# Replacing interface residues in an antibody against an FeS cluster biogenesis protein

The starting design is an antibody Fv modelled against an FeS cluster biogenesis domain-containing protein, with both VH and VL resting largely on the target's loops.

Target sequence: MELHISSLAKERLKKSLGDQPGYFKLFYDTEGCGCNGIIVILIVDQPEQFDVEIDSNLFPFLVDPKQQHNLDESMKLDAEENYPAYKLSSDSNSFGSNIRVRDIRGSKTTTDESSSCLLS

Starting design: VH: EVQLVQSGAEVKKPGASVKVSCKASGYTFTDYFMHWVRQAPGQGLEWIGGIELEVDIKYYRRKFQGRVTMTADTSTSTVYMELSSLRSEDTAVYYCARTLTTNYRYRPLFGYWGQGTLVTVSS VL: DVQVTQSPSSLSASVGDRVTITCRSSQSLLSSSGKNYLSWYLHKPGKAPQLLIYDASTRASGVPDRFSGSGSGTDFTLTISSLQPEDFATYYCLQRRYYPGTFGQGTKVEIK

Co-folded model of the target and the binder:
Amino acid sequence: MELHISSLAKERLKKSLGDQPGYFKLFYDTEGCGCNGIIVILIVDQPEQFDVEIDSNLFPFLVDPKQQHNLDESMKLDAEENYPAYKLSSDSNSFGSNIRVRDIRGSKTTTDESSSCLLS
Amino acid sequence: EVQLVQSGAEVKKPGASVKVSCKASGYTFTDYFMHWVRQAPGQGLEWIGGIELEVDIKYYRRKFQGRVTMTADTSTSTVYMELSSLRSEDTAVYYCARTLTTNYRYRPLFGYWGQGTLVTVSS
Amino acid sequence: DVQVTQSPSSLSASVGDRVTITCRSSQSLLSSSGKNYLSWYLHKPGKAPQLLIYDASTRASGVPDRFSGSGSGTDFTLTISSLQPEDFATYYCLQRRYYPGTFGQGTKVEIK
Repeated sequence: MELHISSLAKERLKKSLGDQPGYFKLFYDTEGCGCNGIIVILIVDQPEQFDVEIDSNLFPFLVDPKQQHNLDESMKLDAEENYPAYKLSSDSNSFGSNIRVRDIRGSKTTTDESSSCLLS
Repeated sequence: EVQLVQSGAEVKKPGASVKVSCKASGYTFTDYFMHWVRQAPGQGLEWIGGIELEVDIKYYRRKFQGRVTMTADTSTSTVYMELSSLRSEDTAVYYCARTLTTNYRYRPLFGYWGQGTLVTVSS
Repeated sequence: DVQVTQSPSSLSASVGDRVTITCRSSQSLLSSSGKNYLSWYLHKPGKAPQLLIYDASTRASGVPDRFSGSGSGTDFTLTISSLQPEDFATYYCLQRRYYPGTFGQGTKVEIK
């Protein structure tokens, strides 16, 4: 799997990572009230066992091998010019245009925020 | 021609830190990733981590996270690797290695290597 | 971590011999695009390692034709068609599909 990251996206991802160590992971989030899955960019403390490296022009993004089928073999990540969101696409698919970074390193992980569908 | 020149051999006591340098020449420093690989006596090669130099992001092997810090000085085209809380099993030859191609692809294809730096950890 | 196992651990050969080294991965290194994320390196004591083969079968620039790589998925082979004096070294395969990238334990090729 390969991911081309735009220059603007690289700069914004660096800002989200900050000065703490971390790893970027593409996550197909299916939690909630039967919402279709959405792609989220996670920042995690540690890779999970058998995480697959997505080759990129920055750092490898990680993906759970059980979720690889939700993605394409060749993709690009662009930053939205006018607001803090990302677009993930391939030649044949769009995987979302309002993709956000979710930093779950250390104490930033909560169980309640992932259930926003249940609050409607 | 691409050249990677590393700092000289070091002898350290357990619990100390070591900082190894790798000076690059013959190419545009920030266009490529730099990695560190080591070989302990009688052992195979082991990847430690890498640094992406355009935006200065580090990618460590989990086993070394918390003990390793990689930094760069673009004004001198030099990458540093610092390993803290040294143990006897950290005795190894440490290599810097540049990726084969530009930062189009991360994959650690180690196309160019430094000469190696022996770090010995003994009481 | 993904295990990468080389065979044999060592071998003795003469100049002009055909040498075959195998590398087996505990997980498939083949992507859906048909690329195998395996590379081969040569290493002599006191010298820097040298990249020989990447993407399982592609020779790096300047590597002689006597070196060839083959295989797919979990099983890979490095072949030296006619061993030369400068080829006595330790050879490593590296997988880089799964985090972290892992080297094989090495195969030492010694003069007979």

All structures and binding effects described here come from computation, and none has been measured. Numbering runs sequentially along each chain.

CDR-H2 covers a hydrophobic patch around target Leu58 and Phe59 and reaches Lys10 and Lys14 on a target helix. CDR-H3 directs arginines at target Glu2 and Asp55. CDR-L3 lays aromatic rings against target Tyr23, Pro47, Phe50 and Val52, while CDR-L1 meets target Glu73.

Each mutant is built on, and compared with, the working design: the best so far, initially the starting design.

## VH Arg107Pro

With VH Arg107Pro, predicted affinity is much lower. This CDR-H3 arginine holds target Asp55 through a salt bridge and a backbone hydrogen bond. Proline has neither a charge nor a backbone NH, and it restricts the loop's shape, any of which may explain why the mutant cannot be placed reliably.

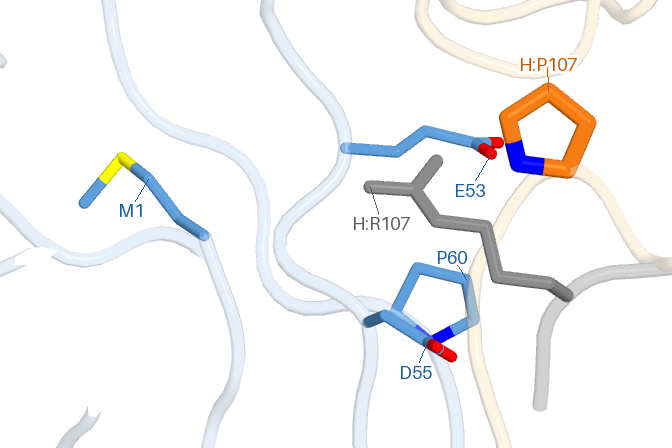
VH Arg107Pro is laid onto the earlier pose near target Asp55, with the old side chain gray, the new one orange and target residues blue. These views use one predicted model apiece and draw its polar contacts as dashes; a bond that most other predictions lack is treated as absent in the text.

## VH Arg105Phe and Tyr106Phe, VL Ser33Leu and Tyr99His

Combining VH Arg105Phe and Tyr106Phe with VL Ser33Leu and Tyr99His is expected to reduce affinity greatly. In the working design, VH Arg105 pairs with target Glu2, VH Tyr106 covers target Phe59 and Pro60, and VL Tyr99 hydrogen-bonds to target Tyr23. VL Ser33 only grazes the target. Phenylalanine cannot keep the salt bridge, but no dependable complex emerges to show which replacement matters.

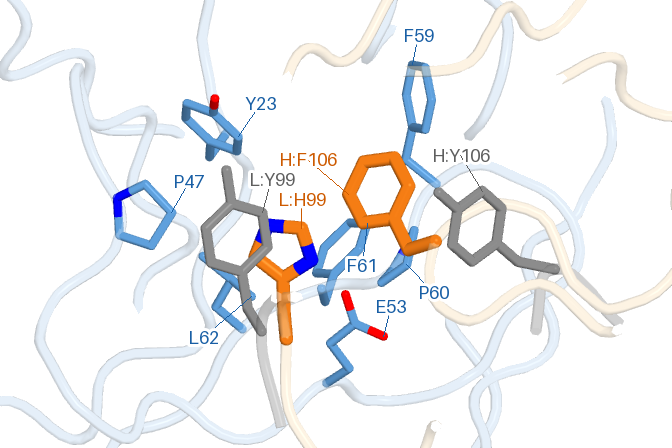
VH Tyr106Phe and VL Tyr99His are overlaid on the earlier pose beside target Tyr23, Phe59 and Pro60.

## VH Glu54Leu, Tyr59Phe, Tyr104Lys and Arg105Ser

Predicted affinity is lower for VH Glu54Leu, Tyr59Phe, Tyr104Lys and Arg105Ser together. Salt bridges to target Lys10 and Glu2 disappear, and VH Phe59 lacks the hydroxyl that bonded to target Glu53. The antibody shifts, with VH residue 104 leaving target His4 for a backbone bond to target Leu58. The new contacts apparently fail to repay the losses.

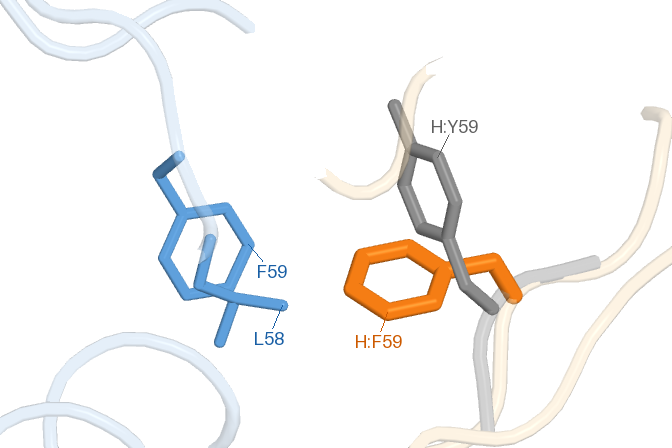
VH Tyr59Phe appears beside target Leu58 and Phe59, with the old binder laid onto the new pose.

## VL Tyr98Ala

VL Tyr98Ala is expected to reduce affinity sharply. The CDR-L3 tyrosine lies against target Phe50 and Val52, a surface that alanine's methyl group is too small to cover. The mutant finds no convincing binding position, suggesting that this ring is a hydrophobic anchor.

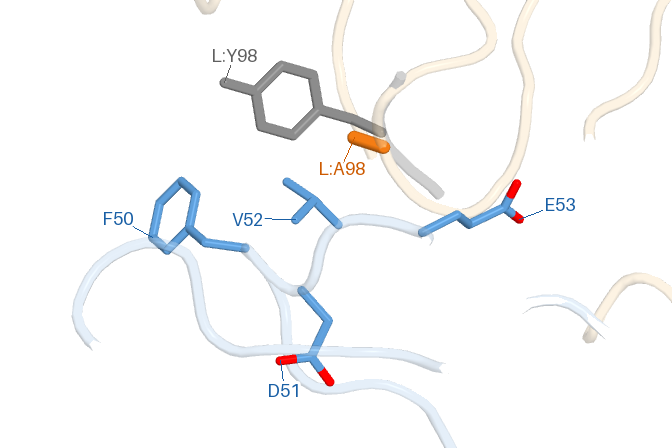
VL Tyr98Ala is shown with target Phe50 and Val52.

## VH Asn103Ile and Arg105Ile, VL Ser31Arg and Ser32Asn

The mutant carrying VH Asn103Ile and Arg105Ile plus VL Ser31Arg and Ser32Asn has far lower predicted affinity. VH Asn103 and VL Ser31 start with only marginal contacts, whereas VH Arg105 pairs with target Glu2 and VL Ser32 hydrogen-bonds to target Glu73. Disturbing these polar links is a plausible cause, although the new complex is too uncertain to inspect.

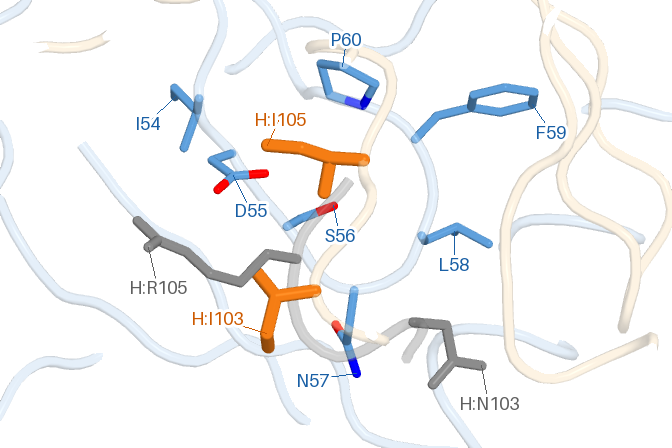
VH Asn103Ile and Arg105Ile are superimposed on the earlier pose along target Ile54 to Pro60.

## VH Asp56Glu and Tyr106Val, VL Arg97Lys and Tyr99Phe

VH Asp56Glu and Tyr106Val, made with VL Arg97Lys and Tyr99Phe, leave predicted affinity much lower. The original residues contact target Lys14, Ser56, Glu53 and Tyr23, respectively. The least conservative replacement removes the VH Tyr106 ring, which also covers target Phe59 and Pro60. With no trustworthy placement and several replacements at once, the cause stays open.

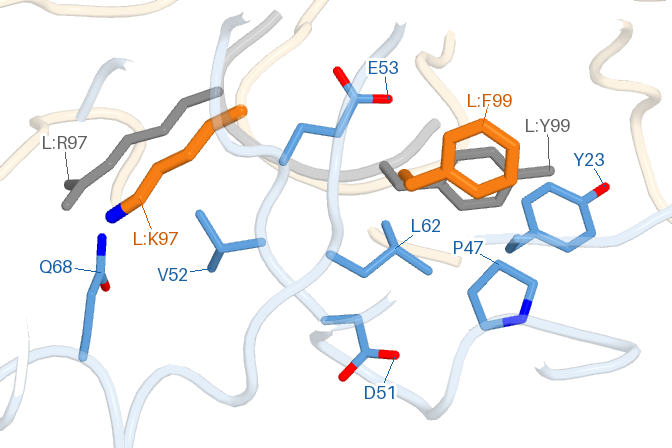
VL Tyr99Phe and Arg97Lys are drawn with target Tyr23, Pro47, Val52 and Glu53.

## VH Gly50Tyr

For VH Gly50Tyr, predicted affinity is far lower. This CDR-H2 glycine sits just within reach of target Phe59. The mutant cannot be modelled on the target with confidence, perhaps because a tyrosine ring needs space that the target's ring occupies.

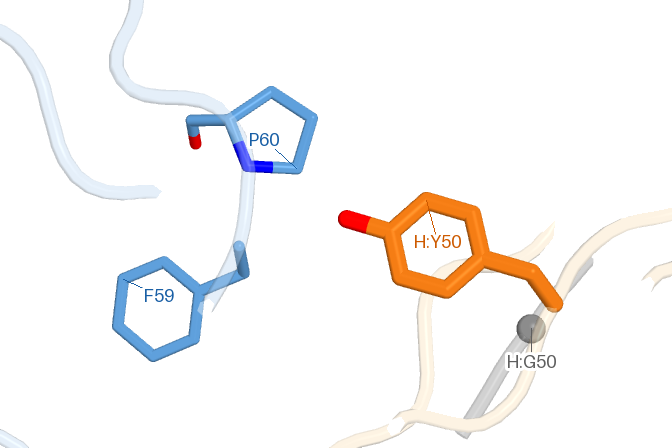
VH Gly50Tyr is shown near target Phe59 and Pro60.

## VH Val55Tyr and Asp56Trp, VL Ser31Glu and Lys35Tyr

Together, VH Val55Tyr and Asp56Trp and VL Ser31Glu and Lys35Tyr are expected to reduce affinity. VH Tyr55 spreads over the target helix, but both VH positions lose their backbone bonds to target Lys14. VL Tyr35 gives up the salt bridge to target Glu2. VL Glu31 gains hydrogen bonds to target Met1 and Gln68, yet sits near target Glu73, where like charges probably repel.

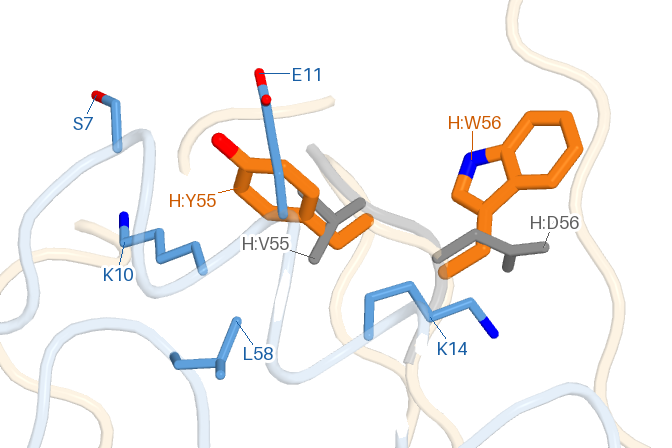
VH Val55Tyr and Asp56Trp appear alongside target Lys10, Glu11 and Lys14.

## VH Gly50Val

VH Gly50Val lowers predicted affinity. Valine makes fuller contact with target Phe59 than glycine does, but VH Tyr59 loses its hydrogen bond to target Glu53, and VH Gln65 leaves target Tyr23. Since valine costs less than tyrosine, crowding is a reasonable explanation for both results.

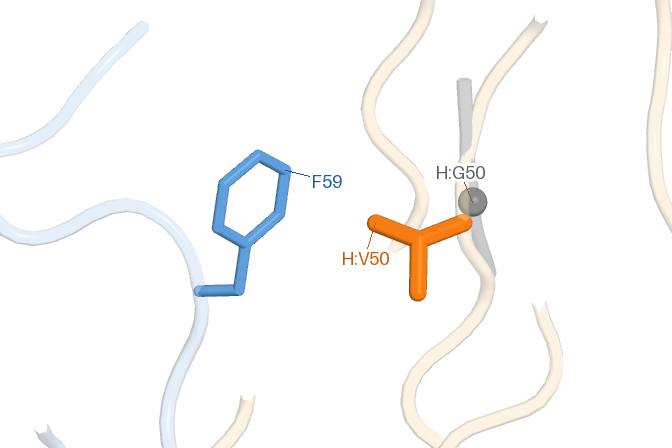
VH Gly50Val is drawn beside target Phe59.

## VH Val55Ile

Predicted affinity is much lower with VH Val55Ile. Isoleucine leans against target Lys14, but the backbone hydrogen bonds from VH residues 55 and 56 to that lysine vanish, as do contacts elsewhere with target Leu58 and Glu53. The contacts do not explain so large a penalty, and neither does bulk alone, since the mutant containing tyrosine here suffers less.

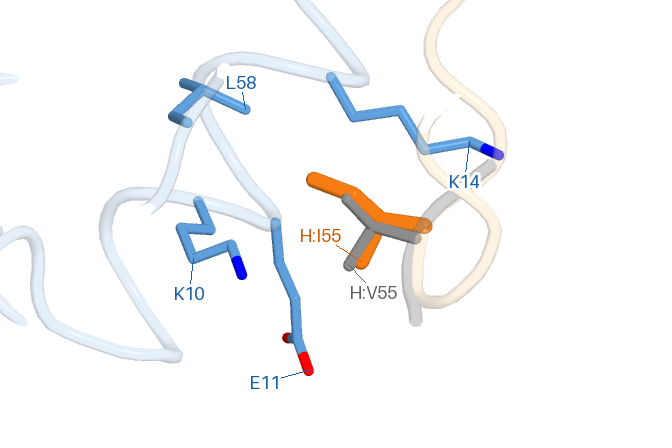
VH Val55Ile is shown with target Lys10, Lys14 and Leu58.

## VH Glu52Asn and Ile57Leu, VL Ser32Thr and Tyr99Phe

VH Glu52Asn and Ile57Leu, joined by VL Ser32Thr and Tyr99Phe, are expected to enhance affinity. Where VH Glu52 simply rested on target Leu58, the neutral amide of asparagine hydrogen-bonds to the backbone of target Asn57 and Leu58. VL Phe99 loses tyrosine's hydrogen bonds but extends its nonpolar contact to target Pro60 and Leu62. VH Leu57 touches less than isoleucine did, and VL Thr32 keeps a hydrogen bond to target Glu73.

No single replacement can take the credit, and all four enter the working design.

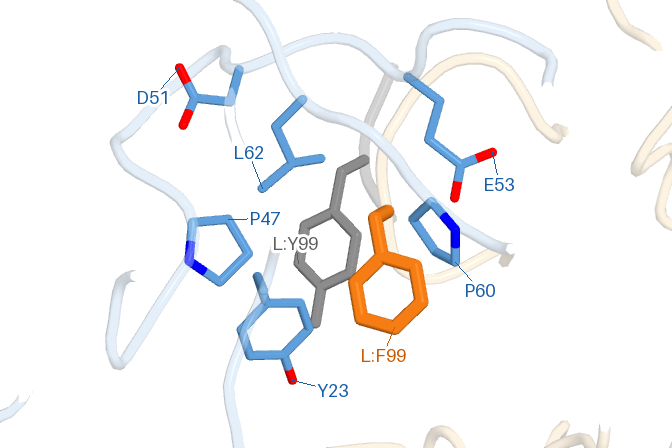
VL Tyr99Phe appears among target Tyr23, Pro47, Pro60 and Leu62.

## VL Arg97Val

VL Arg97Val leaves predicted affinity essentially unchanged. This CDR-L3 position bonds to target Glu53 backbone to backbone, which valine also does while adding contact with target Val52. The main chain seems to matter more than the side chain here. The working design keeps arginine.

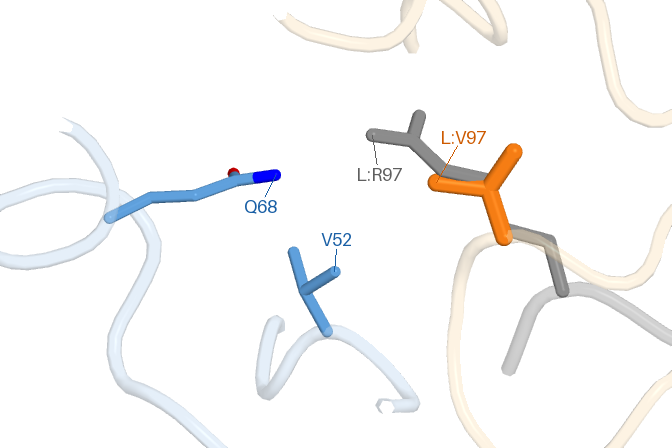
VL Arg97Val is drawn with target Val52 and Gln68.

## VL Thr32Lys

With VL Thr32Lys, predicted affinity is about the same. Threonine's hydrogen bond to target Glu73 gives way to one with the backbone of target Leu71. Lysine lies against the glutamate without forming a salt bridge, so the exchange looks even, and threonine stays.

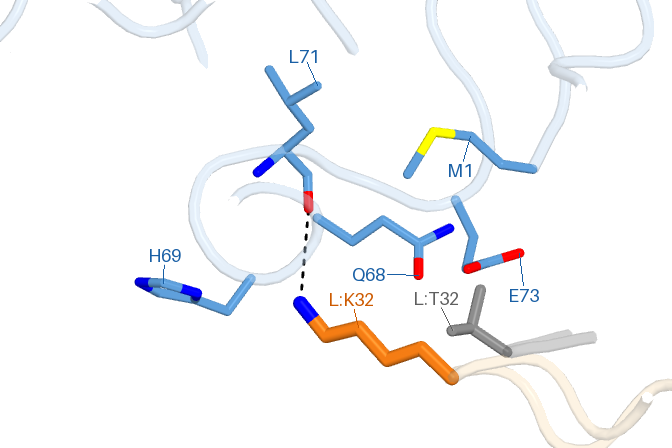
VL Thr32Lys is shown near target Leu71 and Glu73.

## VH Pro108Asn

Predicted affinity is higher with VH Pro108Asn. This CDR-H3 proline has no lasting contact with the target, whereas asparagine hydrogen-bonds to target Glu53. Removing proline may also let the loop resettle: VH Tyr104 gains contact with target Glu2, Ser56 and Asn57, while VH Tyr106 stops resting on target Ser56. The replacement is carried forward.

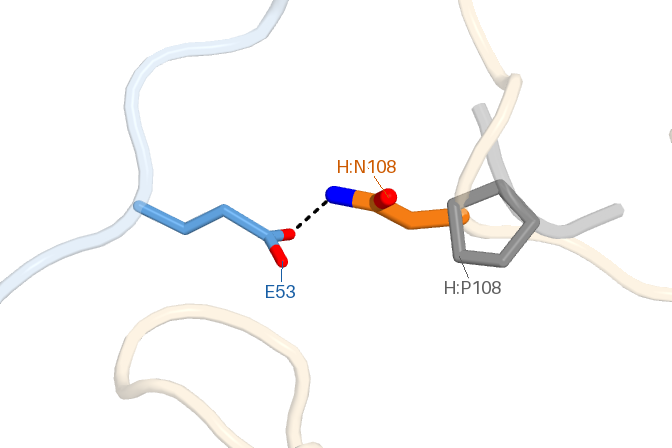
VH Pro108Asn appears beside target Glu53.

## VH Tyr104Leu

VH Tyr104Leu is expected to enhance affinity. Leucine keeps tyrosine's contacts with target His4, Asp55, Ser56 and Asn57 but no longer reaches target Glu2, and VL Tyr37 loses a hydrogen bond to target Met1. These changes do not explain the gain, though the smaller side chain may fit more easily. Leucine joins the working design.

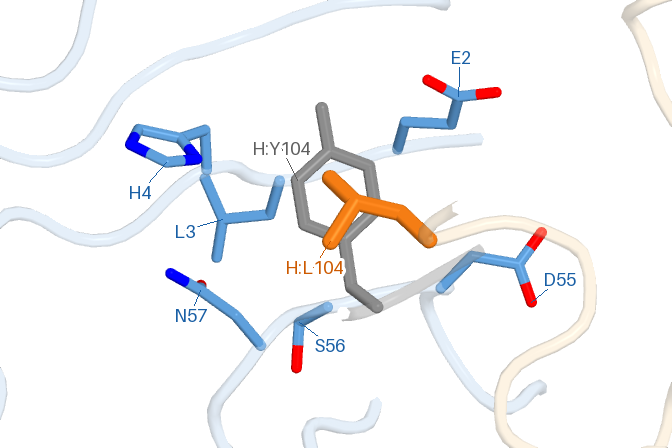
VH Tyr104Leu is drawn with target Glu2, His4 and Asp55 to Asn57.

## The resulting design

The best design overall carries VH Glu52Asn, Ile57Leu, Tyr104Leu and Pro108Asn with VL Ser32Thr and Tyr99Phe. Its predicted affinity is much higher than the starting design's, and its interface is modelled with confidence.

Final design: VH: EVQLVQSGAEVKKPGASVKVSCKASGYTFTDYFMHWVRQAPGQGLEWIGGINLEVDLKYYRRKFQGRVTMTADTSTSTVYMELSSLRSEDTAVYYCARTLTTNLRYRNLFGYWGQGTLVTVSS VL: DVQVTQSPSSLSASVGDRVTITCRSSQSLLSTSGKNYLSWYLHKPGKAPQLLIYDASTRASGVPDRFSGSGSGTDFTLTISSLQPEDFATYYCLQRRYFPGTFGQGTKVEIK

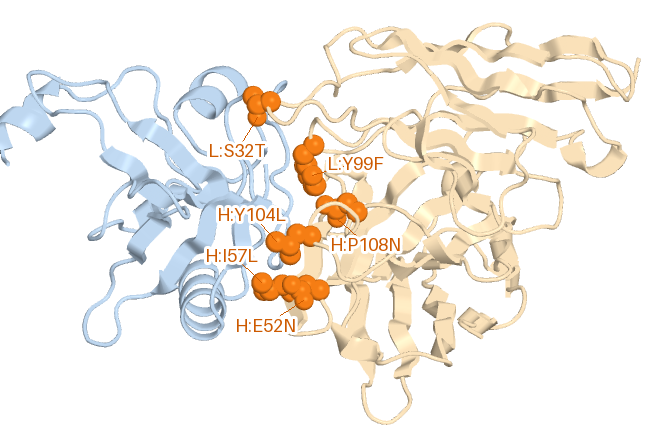
The whole final complex shows the target in pale blue and the binder in pale orange, with side chains that differ from the start as orange spheres.

## What this target wants from a binder

The predictions favor aromatic rings in CDR-L3: VL Tyr98 against target Phe50 and Val52, and VL Phe99 among target Tyr23, Pro47, Pro60 and Leu62. In the best design, VH Phe33, Leu57 and Tyr59 cover the hydrophobic patch around target Leu58 and Phe59.

The clearest predicted gains, each from a single replacement, are an amide at VH 108 for target Glu53 and leucine at VH 104 beside target His4. Short hydrogen-bonding side chains at VH 52 and VL 32 are supported only as part of a group, as is VL Phe99. Complementary charges persist, with VH Glu54 facing target Lys10 and VH Arg105 facing target Glu2, though neither is tested alone. VL 97 tolerates valine, and VL 32 lysine.

The predictions disfavor enlarging VH Gly50, putting proline at VH 107, stripping the ring from VL 98, and replacing VH Val55 in ways that lose its backbone bond to target Lys14.